Shaping a minibinder against NusB

Our target is the transcription antitermination protein NusB from Eubacteriales: MKLKEKRELLFRLLFGQSFHVNQCLDKEEIEVFTKEEKAISEADKDLVLKEIMEIKANLPEIDERIDRKVERWNTKTMARVELAILRLMVYELFYKKETPVRVLANDAVRLATSYGQEASYRFVNGALAKILEELPNEEDNGQSID

Our starting design is a minibinder of 78 residues: MKKLTPEQQKALKKLEEIAEGLVSGKITDFKKAAEEIQKIAKENGVDLENFDEEQLKELKKNGKTAFKMIIVVYFKMN

Structure prediction before any mutation:
């Protein structure tokens, strides 16, 4: 399974949690959230399950980081698509640390465009820019090179 | 993956029409929409009691693709 496909599956699982459609978070639910055309191996299901559980275990801290950086909206009031994207991106940026910021930003826009309202990508981009200020050695004054 | 019966496909089509009406603003009575969604699901063996008026308002904030995904997932889980 490609990393982009895994991120989309994780997003779909996180979004579904807001509507109580995937309460057990087991391999059966993971398979249901996978696009029908795609086979998913047992190893990939194990990895997705591990990552979704890591997100949930750290959710209060993840949400607090989001809440600290958004001004008029918060994790209780923003659209559930936007929340699921930001939760996934905070996890990728601060917990996994395996994917370049540019790649994650592009995927956040794609997910917001695919699943959100017409303005969702603008909100997600703005929120991510502020969240990125908290990265170690990634605190950006708009000019830093890594 | 379990194939949907013709009856389930017909039910999904009705649910998609309700979703489109809510998103477009053609349907404004969220309570009635939630009751109709729950009724259609129940007739097809799917429990959507969690999809009350408040959940439906929240789901509408996100767009048609997200709406459709949640409904399809519910049918596949049953």
């Amino acid at each position: 399974m490609k990393l982009k496909e895994k991120r989309e599956l994780l997003f779909r699982l996180l979004f579904g949690q807001s509507f109580h459609v995937n309460q057990c978070l087991d391999k059966e639910e993971i398979e249901v959230f996978t696009k029908e055309e795609k086979a998913i191996s047992e190893a990939d299901k194990d990895l997705v399950l591990k990552e979704i559980m890591e997100i949930k275990a750290n959710l209060p801290e993840i949400d607090e980081r989001i809440d600290r950086k958004v001004e008029r909206w918060n994790t209780k009031t923003m659209a559930r698509v936007e929340l699921a994207i930001l939760r996934l991106m905070v996890y990728e940026l601060f917990y996994k640390k395996e994917t370049p910021v540019r790649v994650l930003a592009n995927d956040a826009v794609r997910l917001a465009t695919s699943y959100g309202q017409e303005a969702s990508y603008r909100f997600v981009n703005g929120a991510l820019a502020k969240i990125l200020e908290e990265l170690p050695n990634e605190e950006d004054n708009g000019q830093s090179i890594d | 993956m379990k194939k949907l019966t013709p009856e389930q496909q017909k039910a999904l089509k009705k649910l998609e029409e309700i979703a489109e009406g809510l998103v477009s603003g053609k349907i404004t009575d969220f309570k009635k929409a939630a009751e109709e969604i729950q009724k259609i699901a129940k007739e097809n063996g799917v429990d959507l009691e969690n999809f009350d008026e408040e959940q439906l308002k929240e789901l509408k904030k996100n767009g048609k693709t997200a709406f459709k995904m949640i409904i399809v997932v519910y049918f596949k889980m049953n």

The site on NusB has a hydrophobic middle, made of Phe15, Phe19, Val21, Val32 and Phe33. Around it lie more polar target residues, including Arg12, Glu29, Arg80, Tyr115 and Gln117. The binder meets this surface mainly with helices 3 and 4 and the loop between them. Every structure and every shift in binding we discuss is computed, not measured. Each trial modifies the best design so far, which we call the parent sequence.

Our first trial combines Phe51Glu, Lys60Ser and Thr65Ser, and the predicted verdict is greatly reduced binding. In the parent sequence, loop residue Phe51 has no stable contact with NusB, Lys60 grazes target Gln117, and Thr65 hydrogen bonds to the backbone of target Ser114 while resting on Tyr115. The variant cannot be placed reliably, so we cannot tell which change is responsible.

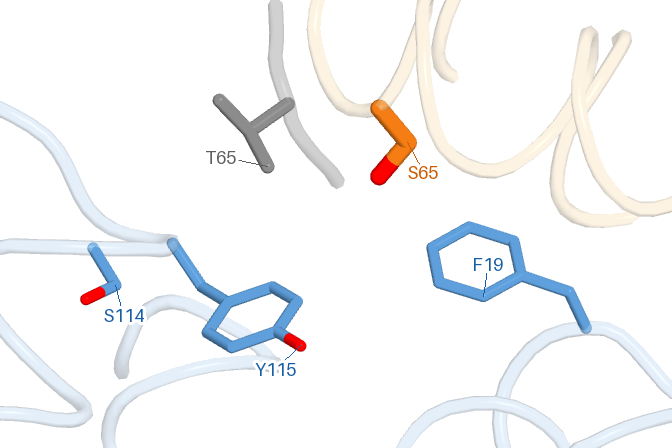
Thr65Ser is overlaid on the earlier pose near target Phe19, Ser114 and Tyr115, with the old side chain gray, the new one orange and target residues blue. Each close-up shows one of several predicted models, with close polar atoms joined by dashes; the description keeps to bonds found in a majority of the models.

Next come Leu59Phe, Ala66Val and Ile70Gln, which our calculations indicate strongly disfavor complex formation. All three original side chains touch target Phe15, and Ile70 also reaches Phe19 and Val21. No dependable pose emerges, but added bulk and a polar amide may suit this hydrophobic patch poorly.

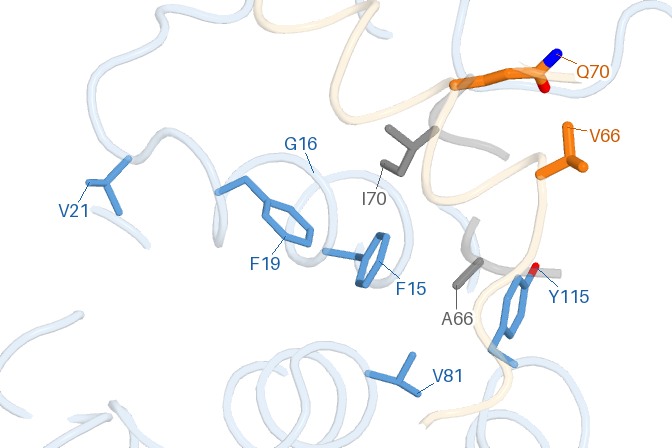
Ile70Gln and Ala66Val appear with target Phe15, Phe19, Val21 and Tyr115.

The pair Lys60Glu and Met69Val seems to hurt predicted binding badly. Met69, on helix 4, lies against target Arg12 and Phe15. Valine is shorter and less comfortable in a helix, but without a trustworthy structure we cannot separate that from the charge reversal at position 60.

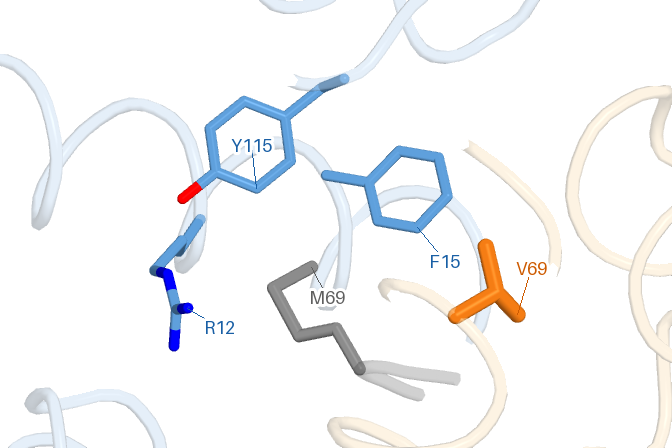
Met69Val appears with target Arg12, Phe15 and Tyr115.

Now we compare Thr65Glu, Tyr74Lys and Met77Leu, all on helix 4, with the parent sequence, and modelled binding is judged far better. Glu65 gives up the hydrogen bond to target Ser114. Lys74 loses the tyrosine's bond to the backbone of target Phe19 but stays against Val21. Leu77 keeps target Glu29 and Val32 while leaving Val21, and binder Leu59 slips off target Phe15. These losses do not explain the gain. We carry all three changes forward.

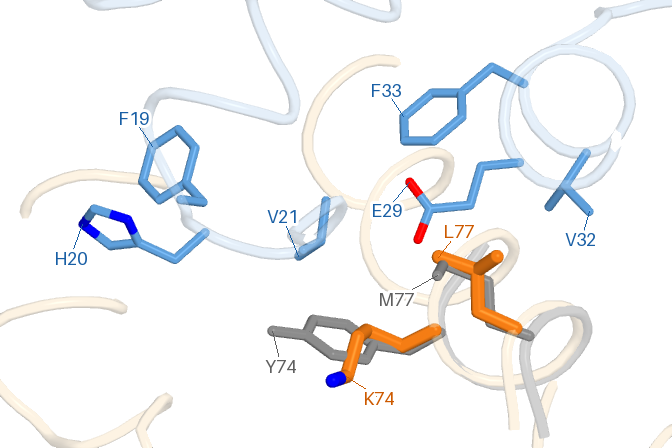
Met77Leu and Tyr74Lys appear with target Phe19, Val21, Glu29 and Val32.

If we introduce Phe51Ala, Met69Val and Val73Thr, we expect looser binding. Position 51 stays off the interface, and Val69 keeps target Arg12 and Phe15 while adding Tyr115. On helix 4, Val73 sits among target Val21, Val32 and Phe33, and threonine loses Val21. Binder Asn62 and Ala66 also lose their packing against target Phe15 and Tyr115, respectively. A hydroxyl in a greasy hollow may be part of the cost.

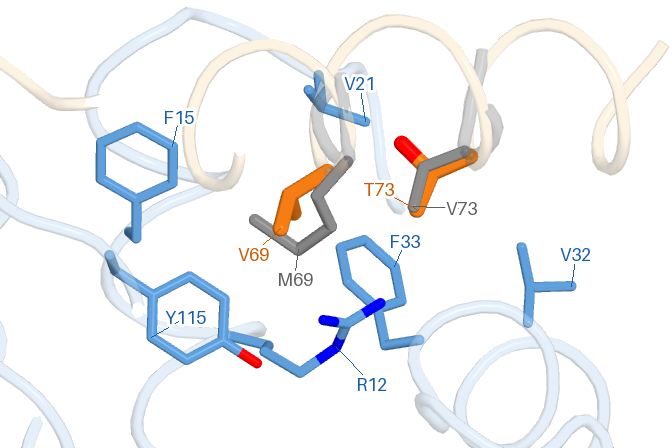
Met69Val and Val73Thr appear with target Arg12, Phe15, Val21, Val32 and Phe33.

For Lys61Ser, Met69Arg and Val73Phe, the computed outcome is a large loss of engagement. The parent's Lys61 makes a backbone hydrogen bond to target Gln117, which serine could in principle preserve. The variant has no reliable pose, but arginine would bring positive charge toward target Arg12, and phenylalanine may overfill the valine's hollow.

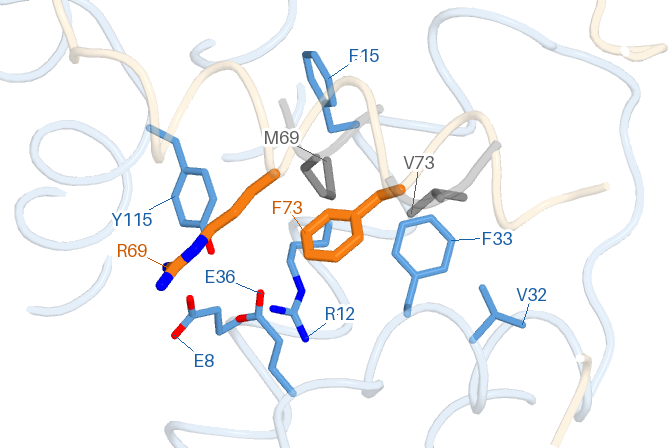
Val73Phe and Met69Arg appear with target Arg12, Phe15, Val32 and Phe33.

The verdict on Glu58Arg with Ile70Leu is sharply reduced predicted binding. Glu58, on helix 3, lies against target Phe19 and forms a salt bridge with Arg80, so arginine plausibly turns attraction into repulsion. Leucine also reshapes the side chain facing target Phe15, Phe19 and Val21. We have no convincing pose to settle which matters more.

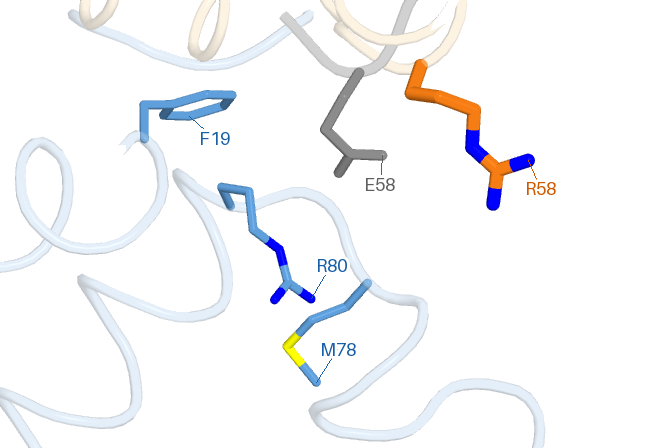
Glu58Arg is overlaid on the earlier pose beside target Phe19, Met78 and Arg80.

With Leu22Ile and Lys76Arg, our calculations indicate that complex formation is favored. Position 22, on helix 1, makes no lasting target contact either way. Lys76, on helix 4, simply rests on target Val32. Arginine keeps that contact, hydrogen bonds to the backbone of target Val32 and Thr34, and forms a salt bridge with Glu37. Its broad guanidinium group probably earns enough to offset the nearby positive charge of target Arg12. Binder Leu77 also picks up target Val21. Both changes join the parent sequence.

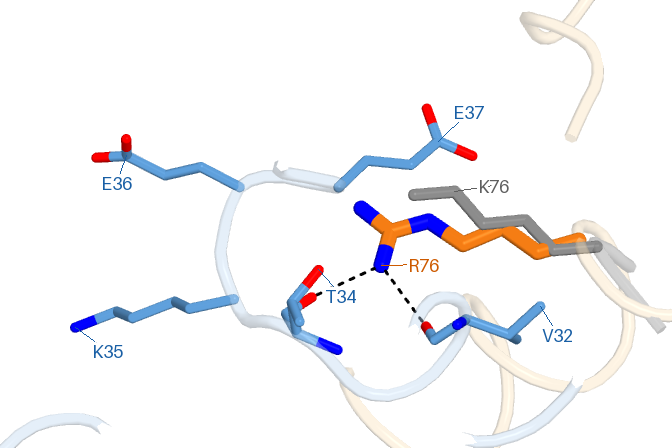
Lys76Arg appears with target Val32, Thr34, Glu36 and Glu37.

The combination of Glu49Ser, Met69Leu and Ile71Leu seems to help predicted binding. Neither loop position 49 nor helix 4 position 71 holds a target contact, before or after. Leu69 touches target Arg12 and Phe15 just as methionine does, while binder Leu77 lets go of target Val21. Leucine may offer similar packing with less flexibility, though the contacts leave the gain unexplained. This becomes our parent sequence.

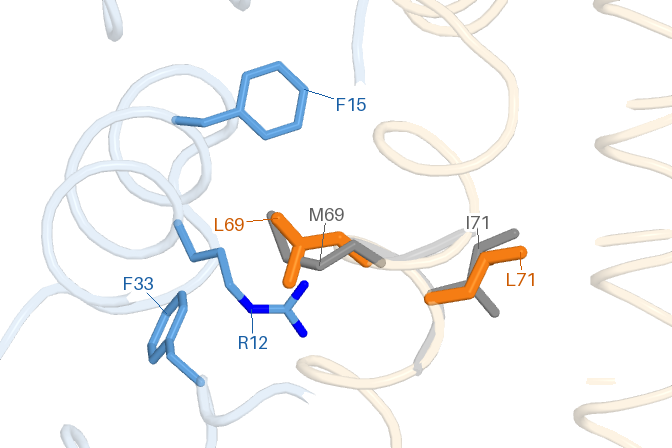
Met69Leu and Ile71Leu appear with target Arg12, Phe15 and Phe33.

We set Lys60Glu, Glu65Lys and Val73Glu against that parent, and modelled binding is judged far worse. Position 60 keeps its backbone bond to target Gln117, and position 65 still leans on target Tyr115. Glu73 gains a salt bridge with target Arg12 but abandons Val21 and Val32. Binder Leu69 leaves target Phe15, and binder Arg76 trades its bond to target Val32 for a bridge to Glu36. The new charge pairs apparently cannot repay the lost hydrophobic packing.

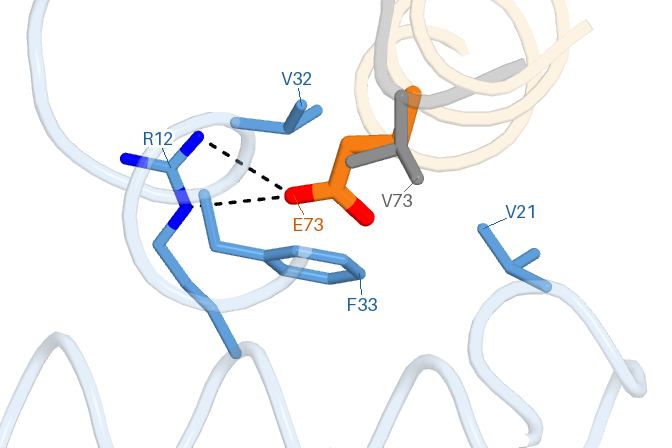
Val73Glu appears with target Arg12, Val21, Val32 and Phe33.

If we introduce Glu58Gln and Arg76Ala, we expect much looser binding. Gln58 no longer holds target Phe19 or Arg80, and Ala76 merely brushes target Val32, without the backbone bonds or the bridge to Glu37. The binder also sits differently, suggesting that one or both charged residues help to orient it.

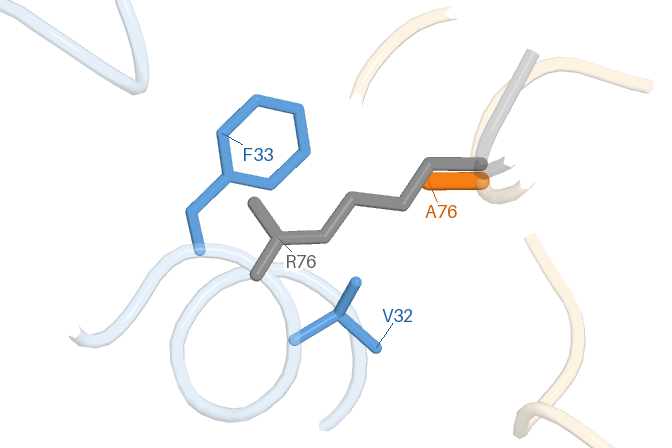
Arg76Ala appears near target Val32 and Phe33, with the old binder overlaid on the new pose.

For Leu59Phe, Lys61Thr and Ile70Tyr, the computed outcome is a steep drop in engagement. On helix 3, Phe59 adds target Phe15 to its Phe19 contact, and Thr61 keeps the backbone bond to target Gln117. However, binder Tyr70 and Asn62 lose target Phe15, while binder Gln55 and Glu58 lose target Phe19. The larger rings may be pushing their neighbors away from this aromatic pair.

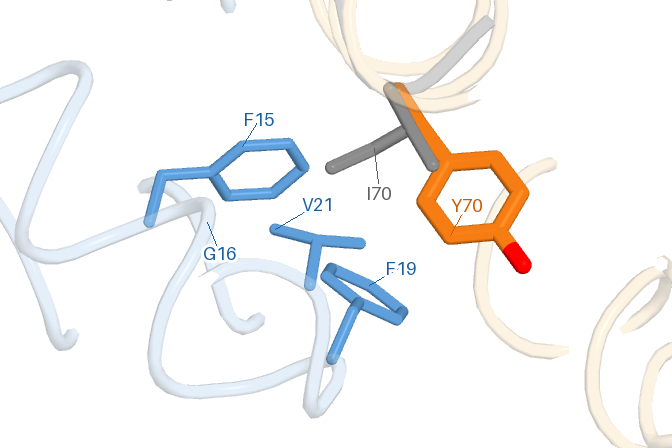
Ile70Tyr appears with target Phe15, Gly16, Phe19 and Val21.

The verdict on Met1His, Leu69Asp and Arg76Ile is much weaker predicted binding. At the binder's N terminus, histidine loses the methionine's contacts with target Val32 and Glu37. Asp69 bridges to target Arg12 but no longer covers Phe15, and Ile76 retains only target Val32. Again a new salt bridge to Arg12 seems insufficient, here with the binder arginine's polar network gone as well.

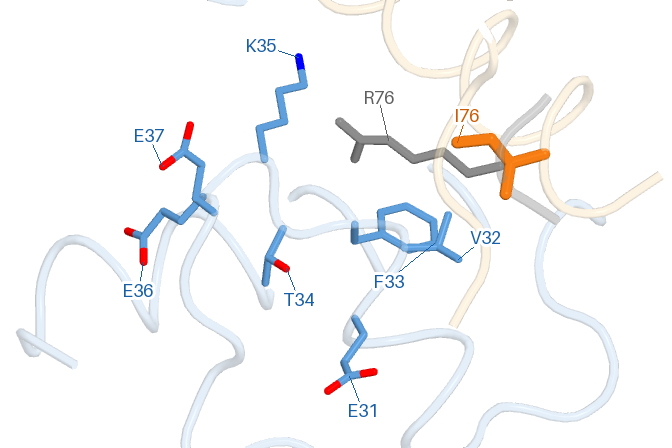
Arg76Ile appears with target Val32, Thr34, Glu36 and Glu37.

Turning to Lys61Thr and Leu77Val, our calculations indicate that they disfavor complex formation. Thr61 preserves the backbone bond to target Gln117. In the parent sequence, Leu77 spans target Asn22, Glu29 and Val32, whereas valine reaches only Val32. Shorter reach is a reasonable explanation, although threonine may contribute.

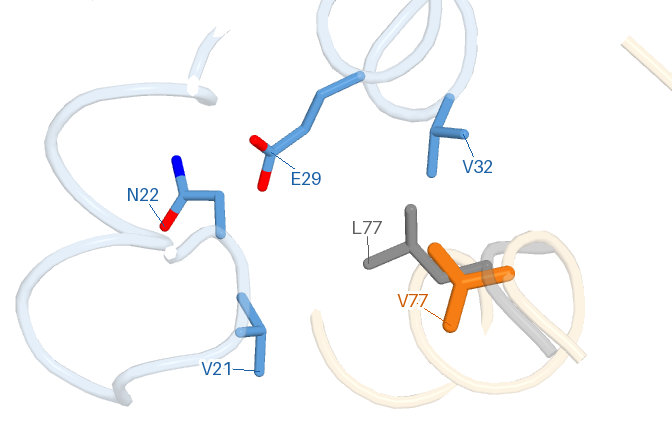
Leu77Val appears with target Val21, Asn22, Glu29 and Val32.

Together, Leu59Phe, Lys61Ala and Val73Ile seem to hurt modelled binding considerably. Phe59 stays on target Phe19, but Ala61 loses its hydrogen bond and only skims target Ala79 and Gln117. Ile73 keeps target Val21 and Phe33 but loses Val32. Binder Gly63 and Ala66 release target Tyr115 as binder Leu69 gains it, and binder Asn62 leaves target Phe15. The changes appear to unsettle the seating of the connecting loop.

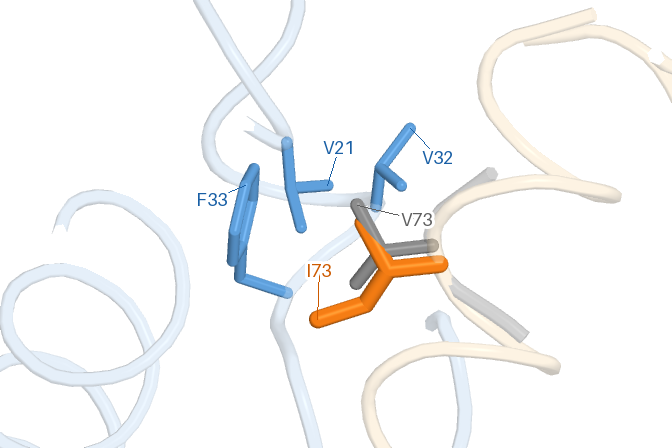
Val73Ile appears with target Val21, Val32 and Phe33.

We compare Glu58His, Ile70Met and Val73Tyr with the parent sequence, and predicted binding is judged far worse. No credible pose is available, so we reason from the parent. Histidine removes the negative charge facing target Arg80, methionine puts a more flexible chain against target Phe15 and Phe19, and tyrosine is probably too large for the valine's place.

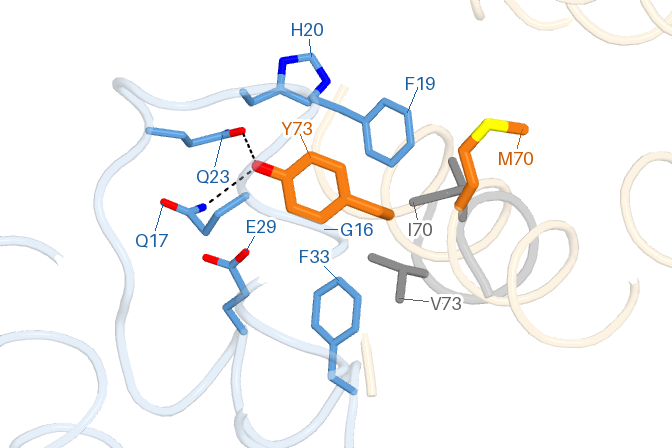
Val73Tyr and Ile70Met appear with target Gly16, Phe19, Glu29 and Phe33.

The best design overall carries Leu22Ile, Glu49Ser, Thr65Glu, Met69Leu, Ile71Leu, Tyr74Lys, Lys76Arg and Met77Leu. It is predicted to bind far better than the starting design, and its interface is modelled with confidence.

Here is its sequence: MKKLTPEQQKALKKLEEIAEGIVSGKITDFKKAAEEIQKIAKENGVDLSNFDEEQLKELKKNGKEAFKLILVVKFRLN

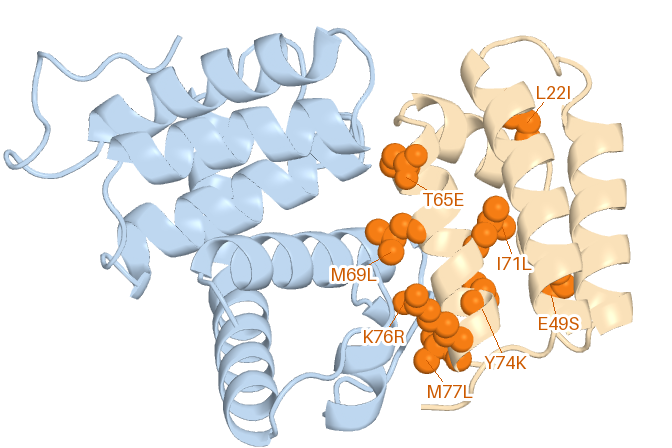
The whole final complex shows the target in pale blue and the binder in pale orange, with side chains that differ from the start as orange spheres.

So what does NusB want from a binder? The predictions favor modestly sized hydrophobic side chains along helix 4. Ala66, Leu69 and Ile70 cover target Phe15, Val73 fits among target Val21, Val32 and Phe33, and Leu77 reaches target Asn22 and Glu29. On helix 3, they favor Leu59 against target Phe19.

Around that middle, they favor an acidic Glu58 facing target Arg80, and Arg76 engaging target Glu37 and the nearby backbone. They also favor leaving binder residues 60 to 63 seated for hydrogen bonds with target Gln117, Arg80, Val81 and Tyr115.

Because the changes come in groups, each lesson about a single position is an inference. With that caution, the predictions steer us away from aromatic rings at binder positions 59, 70 and 73, from polar or charged side chains at 69, 70 and 73, from shortening 76 or 77, and from giving up the negative charge at 58.